# Nanobody design against an NYN domain-containing protein

The target was an NYN domain-containing protein from an unclassified Verrucomicrobiota bacterium.

Target sequence: MRYEAAHLLVDGYSIIYAWPPLRAALRRNLEGARDRLVAALTPIQDATGIRVTIVFDSRHGSRVSAGELPAGVDVVFTRKGMTADGWIERVVARAGTPAQFLAATNDHAEATMVRSLGGQVITAEELQDWLESETDAVRRTVVRLRENDHERFLRGDG

Starting nanobody, numbered sequentially and not by an antibody scheme: EVQLVESGGGLVQAGGSLRLSCAASGSISSIISRRWYRQAPGKQRELVASINSRGSTYYVDSVKGRFTISRDNAENTLYLQMNSLKPEDTAVYYCWDLDGYGNEPVYWGQGTQVTVSS

Predicted structure:
């Protein structure tokens, strides 16, 4: 396990702005960019069992159009006046065990405050690397289970 | 309800100093983070400095080494000591409190004007 945490807290727009495909999508469709981020982060929960909460401030609406979210993946839109970093800081500050939280952000002020409260922080680049490493591990496992066994099952090999 | 009132702003020559205060009305025992923001004419409001309940501080690069955020012993008043002031520090300065437990999680002050003349 690359990170020792129970709950990943994602500063949604911080990550969207940091990942070129999502930043480009944001210019066309804000809801679509949010949907793509949610979809991109779902494999972390699947691979690790770590809960994922993606936090957006409510500047341009509060909707994600991707249908039902998987268990262990949540989206939060903050109230007017509350920023995503404020929401995350509040969650970590209230925790009995702050170390369970891993905050994903490129905002240096946010990172400093989360760490001082005992939470963990990764950058958007570290999050991307982590996601890619978990995807590669899943692909290697599928390859090792052999294609013939899967095709045999699909053909009804009894 | 917490109300925040800034004071200590004014006109000062470049190189001078000011101390801003942010007095809170009511209990701040549930406040977990306190910040100073500033807004220059025609610009977006920007973070200047923050301090959390553990006493950890953050400063933006443009003020690091010149500004000091602090709290008093009673924790009712937030301060910003501003030294070596520059014309680019001219702005309205706002305090900001994050409540850990209340239904209204954020409080803003009304602002105090700081003007630094060349």
């Amino acid at each position: 396990m690359r990170y020792e945490a129970a709950h990943l807290l994602v500063d949604g727009y911080s990550i969207i702005y940091a990942w070129p495909p999502l930043r480009a999508a944001l210019r066309r469709n804000l809801e679509g960019a949010r949907d793509r981020l949610v979809a991109a982060l779902t494999p972390i929960q699947d691979a690790t069992g770590i809960r994922v909460t993606i936090v957006f401030d409510s500047r341009h609406g509060s909707r994600v159009s991707a249908g039902e979210l998987p268990a262990g993946v949540d989206v939060v839109f903050t109230r007017k006046g509350m920023t995503a970093d404020g929401w995350i800081e509040r969650v970590v500050a209230r925790a009995g065990t702050p170390a369970q939280f891993l905050a994903a952000t490129n905002d240096h002020a946010e990172a400093t405050m989360v760490r001082s409260l005992g939470g963990q922080v990764i950058t958007a680049e570290e999050l991307q690397d982590w996601l890619e490493s978990e995807t590669d591990a899943v692909r290697r496992t599928v390859v090792r289970l052999r294609e013939n066994d899967h095709e045999r099952f699909l053909r009804g090999d009894g | 309800e917490v109300q925040l009132v800034e004071s200590g702003g004014g006109l000062v020559q470049a190189g001078g100093s000011l101390r801003l205060s942010c007095a809170a009305s009511g209990s701040i025992s549930s406040i977990i983070s306190r910040r100073w923001y500033r807004q220059a004419p025609g610009k977006q409001r920007e973070l200047v400095a923050s301090i959390n309940s553990r006493g950890s501080t953050y400063y933006v690069d443009s003020v690091k080494g010149r500004f000091t955020i602090s709290r008093d012993n009673a924790e009712n008043t937030l301060y910003l000591q501003m030294n070596s002031l520059k014309p680019e520090d001219t702005a309205v300065y706002y305090c900001w409190d994050l409540d850990g437990y209340g239904n209204e999680p954020v409080y803003w002050g009304q602002g105090t004007q700081v003007t630094v003349s060349s």

All structures and outcomes here were computed, and none was tested experimentally.

## The helical face and the CDR3 backbone

The first mutant carried R54L in CDR2, where the binder's Arg54 lay against the target's Leu117. Predicted binding was about the same, and the starting design remained the current lead. Leu54 kept that contact, and the binder's Val106 also reached the target's Gly81. A nonpolar side chain apparently served as well as arginine here.

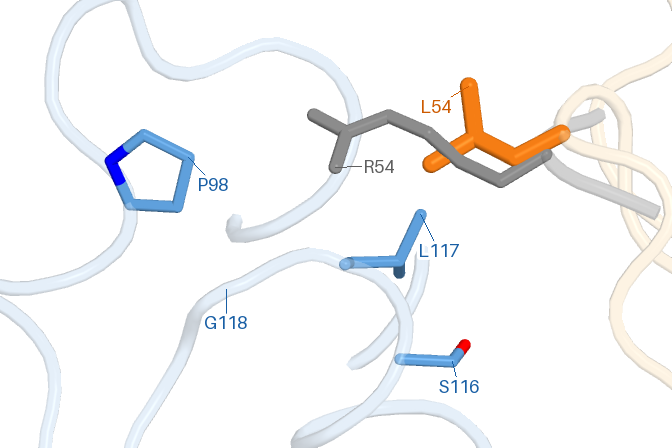
R54L near target Ser116 and Leu117, with the old side chain in gray, the new one in orange and target residues in blue. These views use one predicted model apiece and draw its polar contacts as dashes; a bond that most other predictions lack is treated as absent in the text.

R35P replaced a CDR1 arginine that formed salt bridges with the target's Asp85 and Glu89. This mutant was predicted to bind far worse, and no reliable binding position emerged. Proline cannot pair with those acidic side chains, and its ring may also have strained the nanobody's backbone.

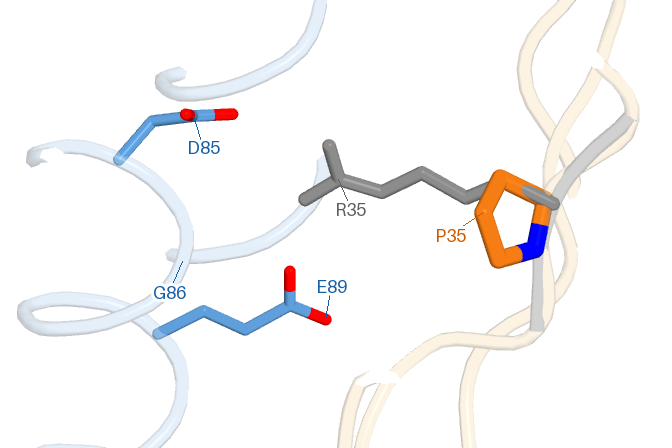
R35P overlaid on the lead's pose, with target Asp85, Gly86 and Glu89.

In CDR3, D99Y changed an aspartate whose backbone hydrogen-bonded to the target's Arg90. The mutant was predicted to bind better and became the current lead. Tyr99 kept the bond while the contacts around it shifted. The binder's Glu104 gained a backbone hydrogen bond to Arg90, and Val106 made a main-chain bond with target Gly81. Meanwhile, binder Gly100, Tyr101 and Pro105 lost their contacts with target Arg90, Arg94 and Met82, respectively. The benefit probably came from a resettled loop, since the tyrosine ring itself made no contact.

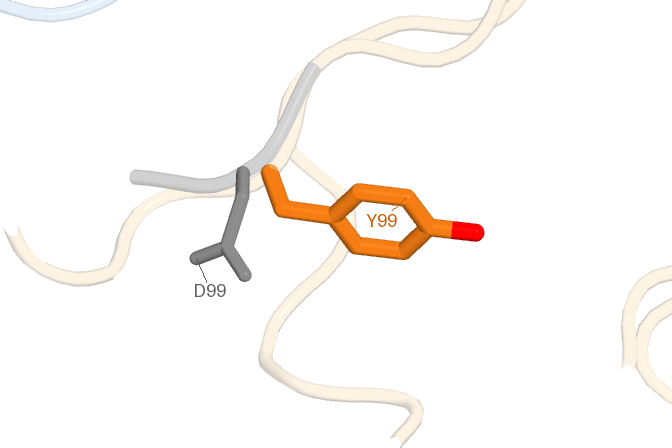
D99Y, with no target residue close enough to be drawn.

R54Y was made on this lead, in which the binder's Arg54 touched target Leu117 and hydrogen-bonded to the backbone of Ser116 and Leu117. The prediction was for worse binding. Tyr54 still met Leu117 but made no hydrogen bonds. Leucine had been tolerated without them in the starting design, so the stiff, bulky ring may also have suited this helix end poorly.

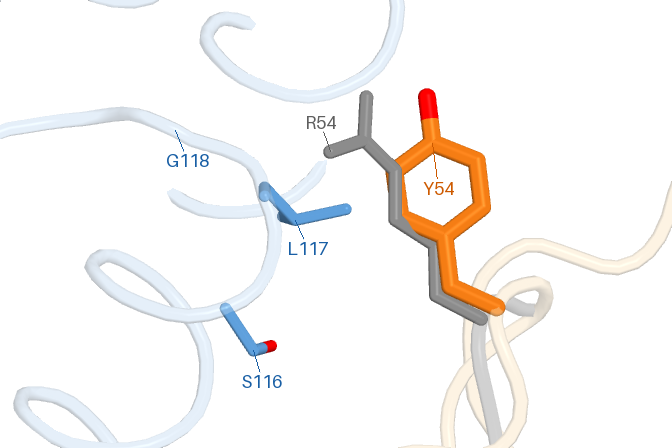
R54Y beside target Ser116, Leu117 and Gly118.

## Side chains along the two helices

Y58N+Y99E altered both CDR2 and CDR3. The binder's Tyr58 had rested on the target's His108, Ala109 and Thr112, while Tyr99 bonded to Arg90 through its backbone. Together the swaps were predicted to bind far worse, leaving the placement of the nanobody uncertain. Asparagine offers much less nonpolar surface than tyrosine, and glutamate could have disturbed CDR3, but their effects could not be separated.

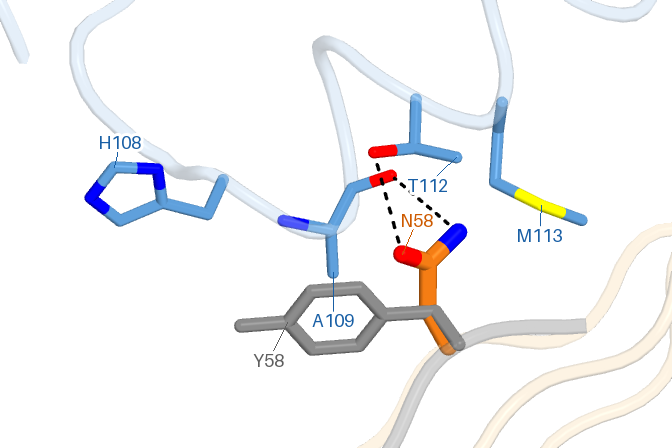
Y58N with target His108, Ala109, Thr112 and Met113.

The next mutant was I32G+Y101D. Ile32 in CDR1 sat against the target's Glu89 and Ala93, whereas Tyr101 in CDR3 had no consistent partner. Predicted binding fell steeply, and the complex could not be modelled with confidence. Glycine removes the side chain that covered the helix and loosens the backbone, a plausible cause, although the new aspartate may have contributed.

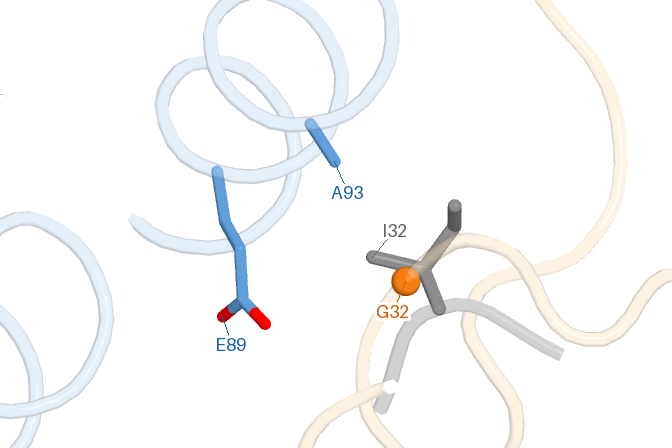
I32G facing target Glu89 and Ala93.

S33F+P105Y replaced the binder's Ser33, which hydrogen-bonded to target Glu89, and Pro105, which touched target Gly81. This pair was predicted to bind much worse, with no dependable docking arrangement. Phenylalanine lacks serine's hydroxyl, and tyrosine gives up proline's restraint on the loop. Either change, or crowding by the larger rings, could have been responsible.

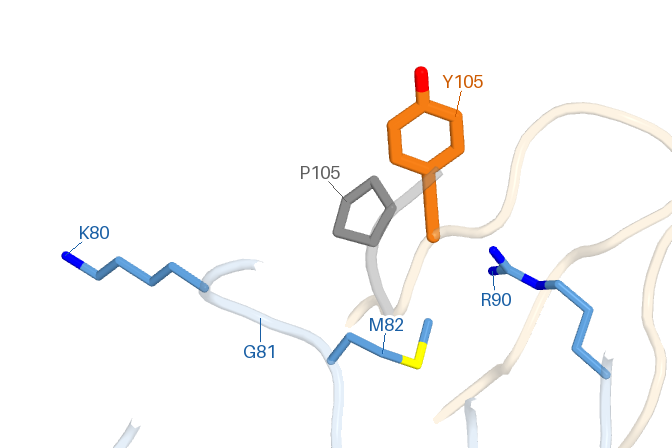
P105Y overlaid on the lead's pose, near target Lys80, Gly81, Met82 and Arg90.

N52V exchanged a CDR2 asparagine that lay against the target's Met113 and hydrogen-bonded to Ser116. Far worse binding was predicted. Val52 touched both residues, and the binder's Gly102 gained a backbone hydrogen bond to target Arg94, but the bond to Ser116 was gone. Because valine is similar in size, the result suggested that asparagine's polar amide mattered more than simply filling the space.

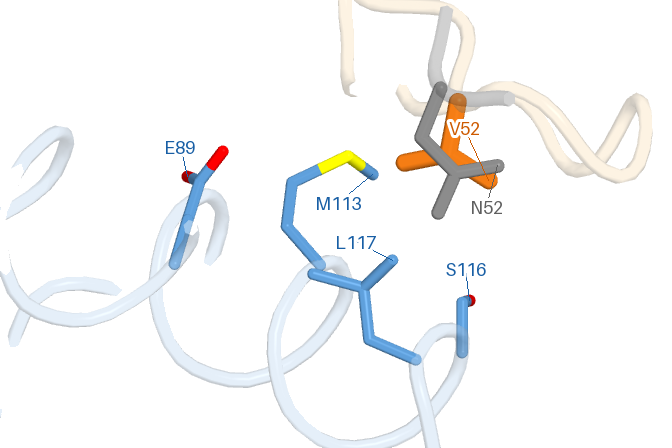
N52V among target Glu89, Met113, Ser116 and Leu117.

Y58L changed only the binder tyrosine that covered target His108, Ala109 and Thr112. The mutant was predicted to bind far worse. Leu58 retained Ala109 and Thr112 but lost His108 and gained nothing in return. Being hydrophobic was apparently not enough, and the flat ring may have matched this helix surface more closely.

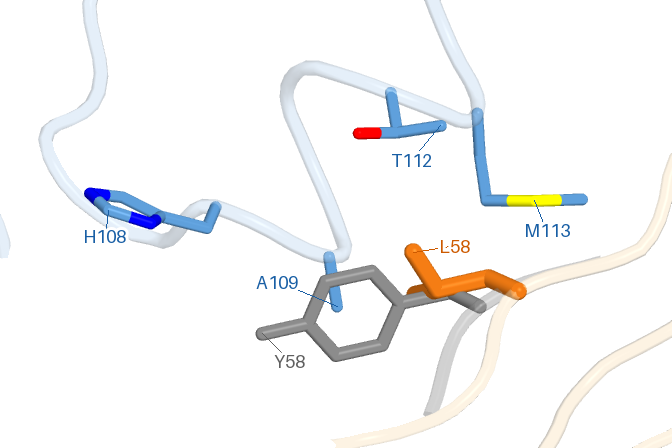
Y58L against target His108, Ala109, Thr112 and Met113.

With I32K, lysine took the place of the CDR1 isoleucine next to target Glu89 and Ala93. The computed outcome was much worse binding, without a trustworthy model of the complex. A positive charge near Glu89 might look attractive, but this position probably needed compact nonpolar contact, which a long, charged side chain supplies poorly.

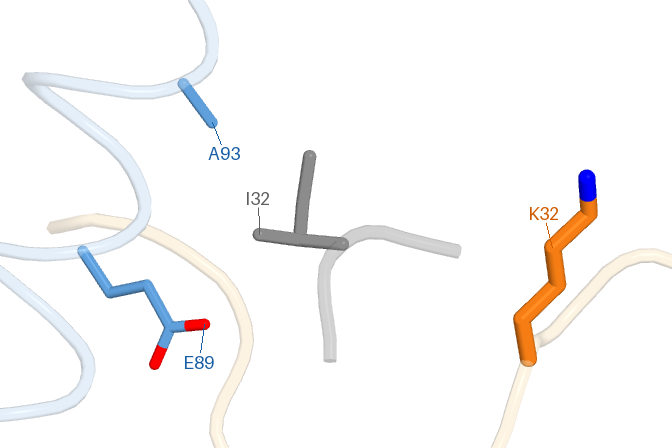
I32K overlaid on the lead's pose, beside target Glu89 and Ala93.

Y58R returned to the binder's ring on target His108, Ala109 and Thr112. It was predicted to bind far worse, and the nanobody found no convincing position. None of those target residues is acidic, so arginine may have paid the cost of shedding water without finding a partner for its charge.

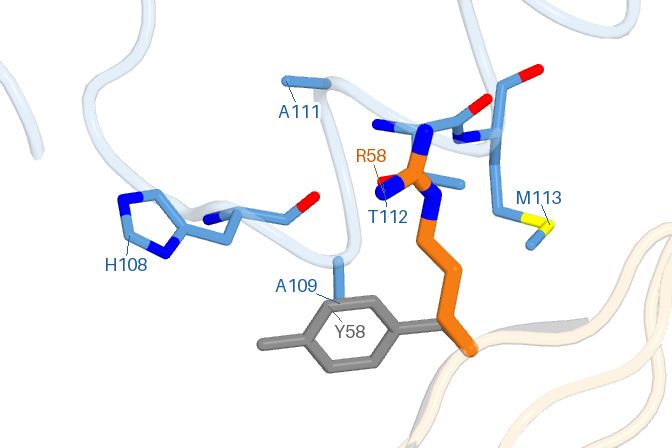
Y58R overlaid on the lead's pose, with target His108, Ala109, Thr112 and Met113.

Y58V+Y101R combined a swap at that same helix contact with one at binder Tyr101, which had no lasting hold on the target. Predicted binding was essentially unchanged, and the D99Y design stayed the current lead. Val58 touched target Ala109, Thr112 and now Met113, while Arg101 made a backbone hydrogen bond to target Arg90. Valine lost His108 just as leucine had, so that contact was not indispensable. The reach to Met113 or the change in CDR3 may have compensated, but neither swap was tested alone.

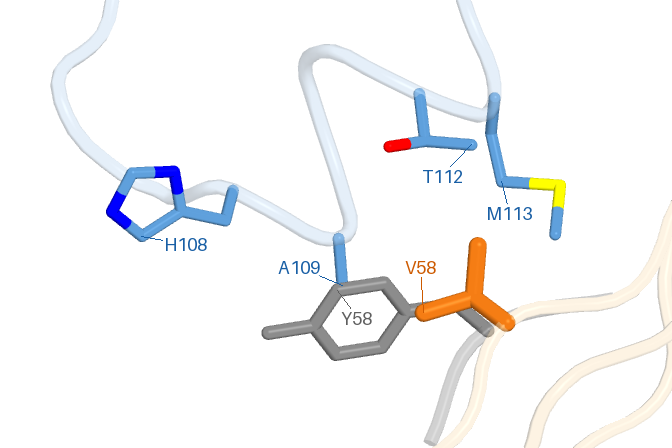
Y58V with target His108, Ala109, Thr112 and Met113.

R54N shortened the CDR2 residue that touched target Leu117 and bonded to the backbone of Ser116 and Leu117. The mutant was predicted to bind about as well as the current lead and was not carried forward. Asn54 kept only the hydrogen bond to Ser116. Taken with the leucine result, this suggested that the position needed neither a positive charge nor a long reach.

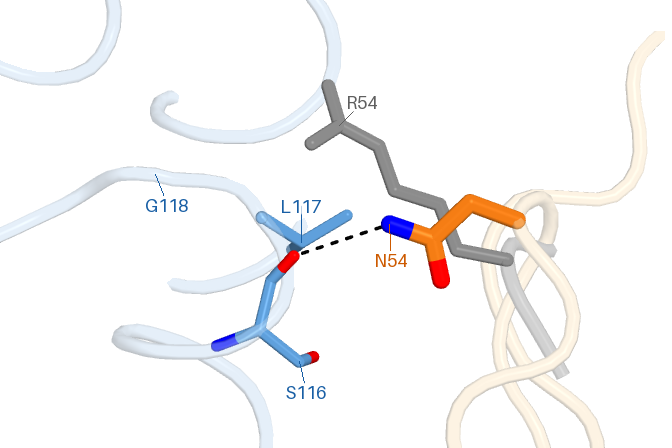
R54N near target Ser116, Leu117 and Gly118.

## CDR3, the target loop and the CDR2 edge

L98F+G102Q changed the binder's Leu98, which nestled against target Met82, Gly86 and Glu89, and Gly102, whose backbone bonded to target Arg90. Binding was predicted to be far worse, and the docking became unreliable. Phenylalanine may have been too large for the space over Gly86, or glutamine may have prevented a turn that glycine allowed. The paired swaps left the cause open.

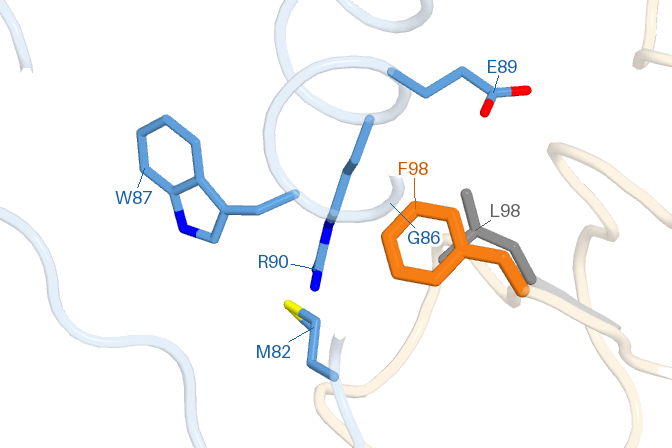
L98F among target Met82, Gly86, Trp87, Glu89 and Arg90.

W96V replaced a tryptophan at the base of CDR3 that made no persistent contact with the target. The mutant was predicted to bind far worse, with no credible bound arrangement. Direct contacts did not explain this. The large ring may have supported CDR3 or neighboring binder side chains in a way that valine could not.

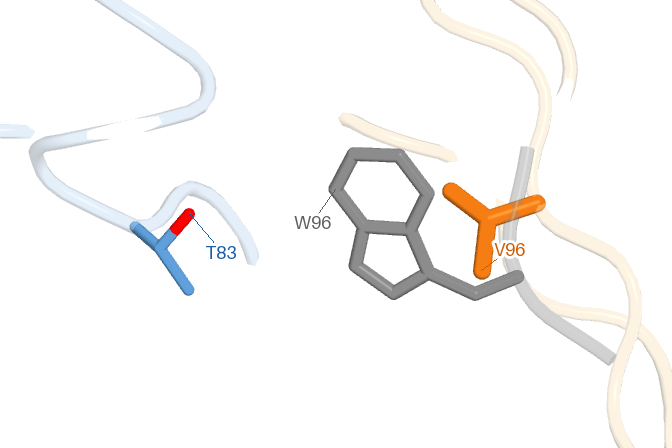
W96V near target Thr83.

G100E+E104D involved CDR3 residues that hydrogen-bonded through their backbones, Gly100 to target Arg94 and Glu104 to target Arg90. This mutant was predicted to bind better and took over as the current lead, retaining Tyr99. Glu100 lay against Arg94 and made backbone bonds to Arg90 and Arg94, while Asp104 formed a salt bridge with target Arg79.

Elsewhere on the binder, Ser56 gained a hydrogen bond to target Ser116, and Pro105 settled against Met82 and Arg90. Binder Leu98 lost its contact with Glu89, and Val106 lost its main-chain bond to Gly81. Well-placed acidic groups probably suited this arginine-rich patch, though neither swap could be credited alone.

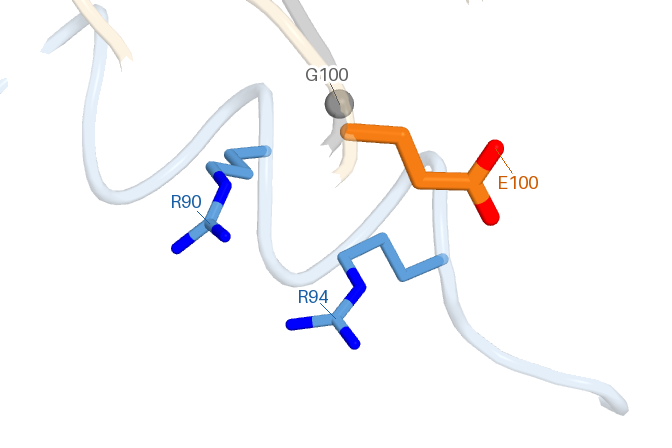
G100E beside target Arg90 and Arg94.

Y58H put a smaller, more polar ring in place of the binder tyrosine lying over target His108, Ala109 and Thr112. Much worse binding was predicted. The nanobody shifted, and His58 instead touched target Gly49 and Arg51, hydrogen-bonding to the Gly49 backbone. Histidine perhaps offered too little nonpolar surface to hold the original helix, and its new contacts belonged to a different arrangement.

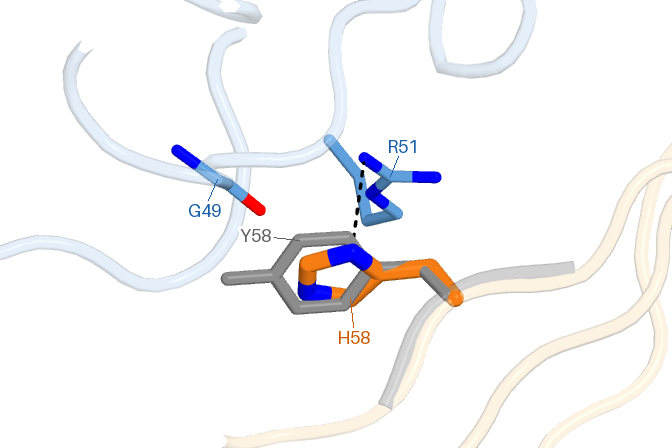
Y58H near target Gly49 and Arg51, with the earlier binder overlaid on the mutant's pose.

V106A trimmed a CDR3 valine that touched the target's Gly81 and Met82. The mutant was predicted to bind better and became the current lead. Ala106 kept only the Met82 contact, so added contact at this position did not explain the gain. A smaller side chain may have let the end of CDR3 sit more comfortably against the target loop.

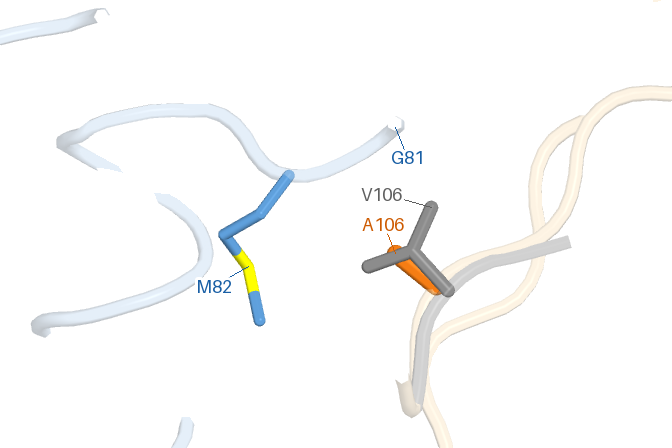
V106A next to target Gly81 and Met82.

## The resulting interface

The best design overall carried D99Y+G100E+E104D+V106A, all in CDR3. It was predicted to bind far better than the starting nanobody, and its interface was modelled with confidence. In this complex, the binder's Trp96 and framework Trp108 both hydrogen-bonded to the backbone of target Gly81.

Final sequence: EVQLVESGGGLVQAGGSLRLSCAASGSISSIISRRWYRQAPGKQRELVASINSRGSTYYVDSVKGRFTISRDNAENTLYLQMNSLKPEDTAVYYCWDLYEYGNDPAYWGQGTQVTVSS

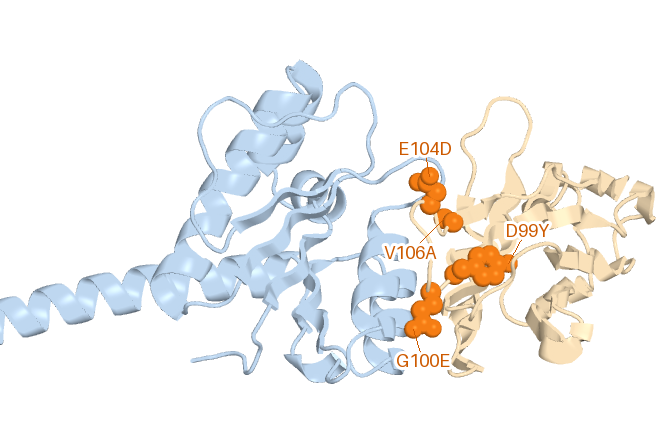
The whole final complex, with the target in pale blue, the binder in pale orange and side chains that differ from the start as orange spheres.

## What the target favored

On the target helix running from Asp85 to Arg94, the predictions favored binder Arg35 for salt bridges to Asp85 and Glu89, and nonpolar Ile32 against Ala93. Proline at 35 and lysine at 32 were each strongly disfavored. The binder also kept Ser33 as a hydrogen-bond partner for Glu89 and Leu98 over Met82 and Gly86, although the evidence against larger rings there came only from paired swaps.

On the helix from His108 to Leu117, the predictions favored binder Asn52 bonding to Ser116 and Tyr58 covering His108, Ala109 and Thr112. Valine at 52 and leucine, arginine or histidine at 58 were swaps to avoid, while valine at 58 held level only in a mutant that also had Arg101. Binder position 54 was more forgiving, accepting leucine or asparagine but faring worse with tyrosine.

Around the target's Arg79, Arg90 and Arg94, the predictions favored a CDR3 that offered backbone hydrogen bonds, with Tyr99 and the acidic pair Glu100 and Asp104. Beside the target's Gly81 and Met82, they favored a small side chain at binder position 106 and the large Trp96, which was costly to replace with valine even when it made no consistent contact.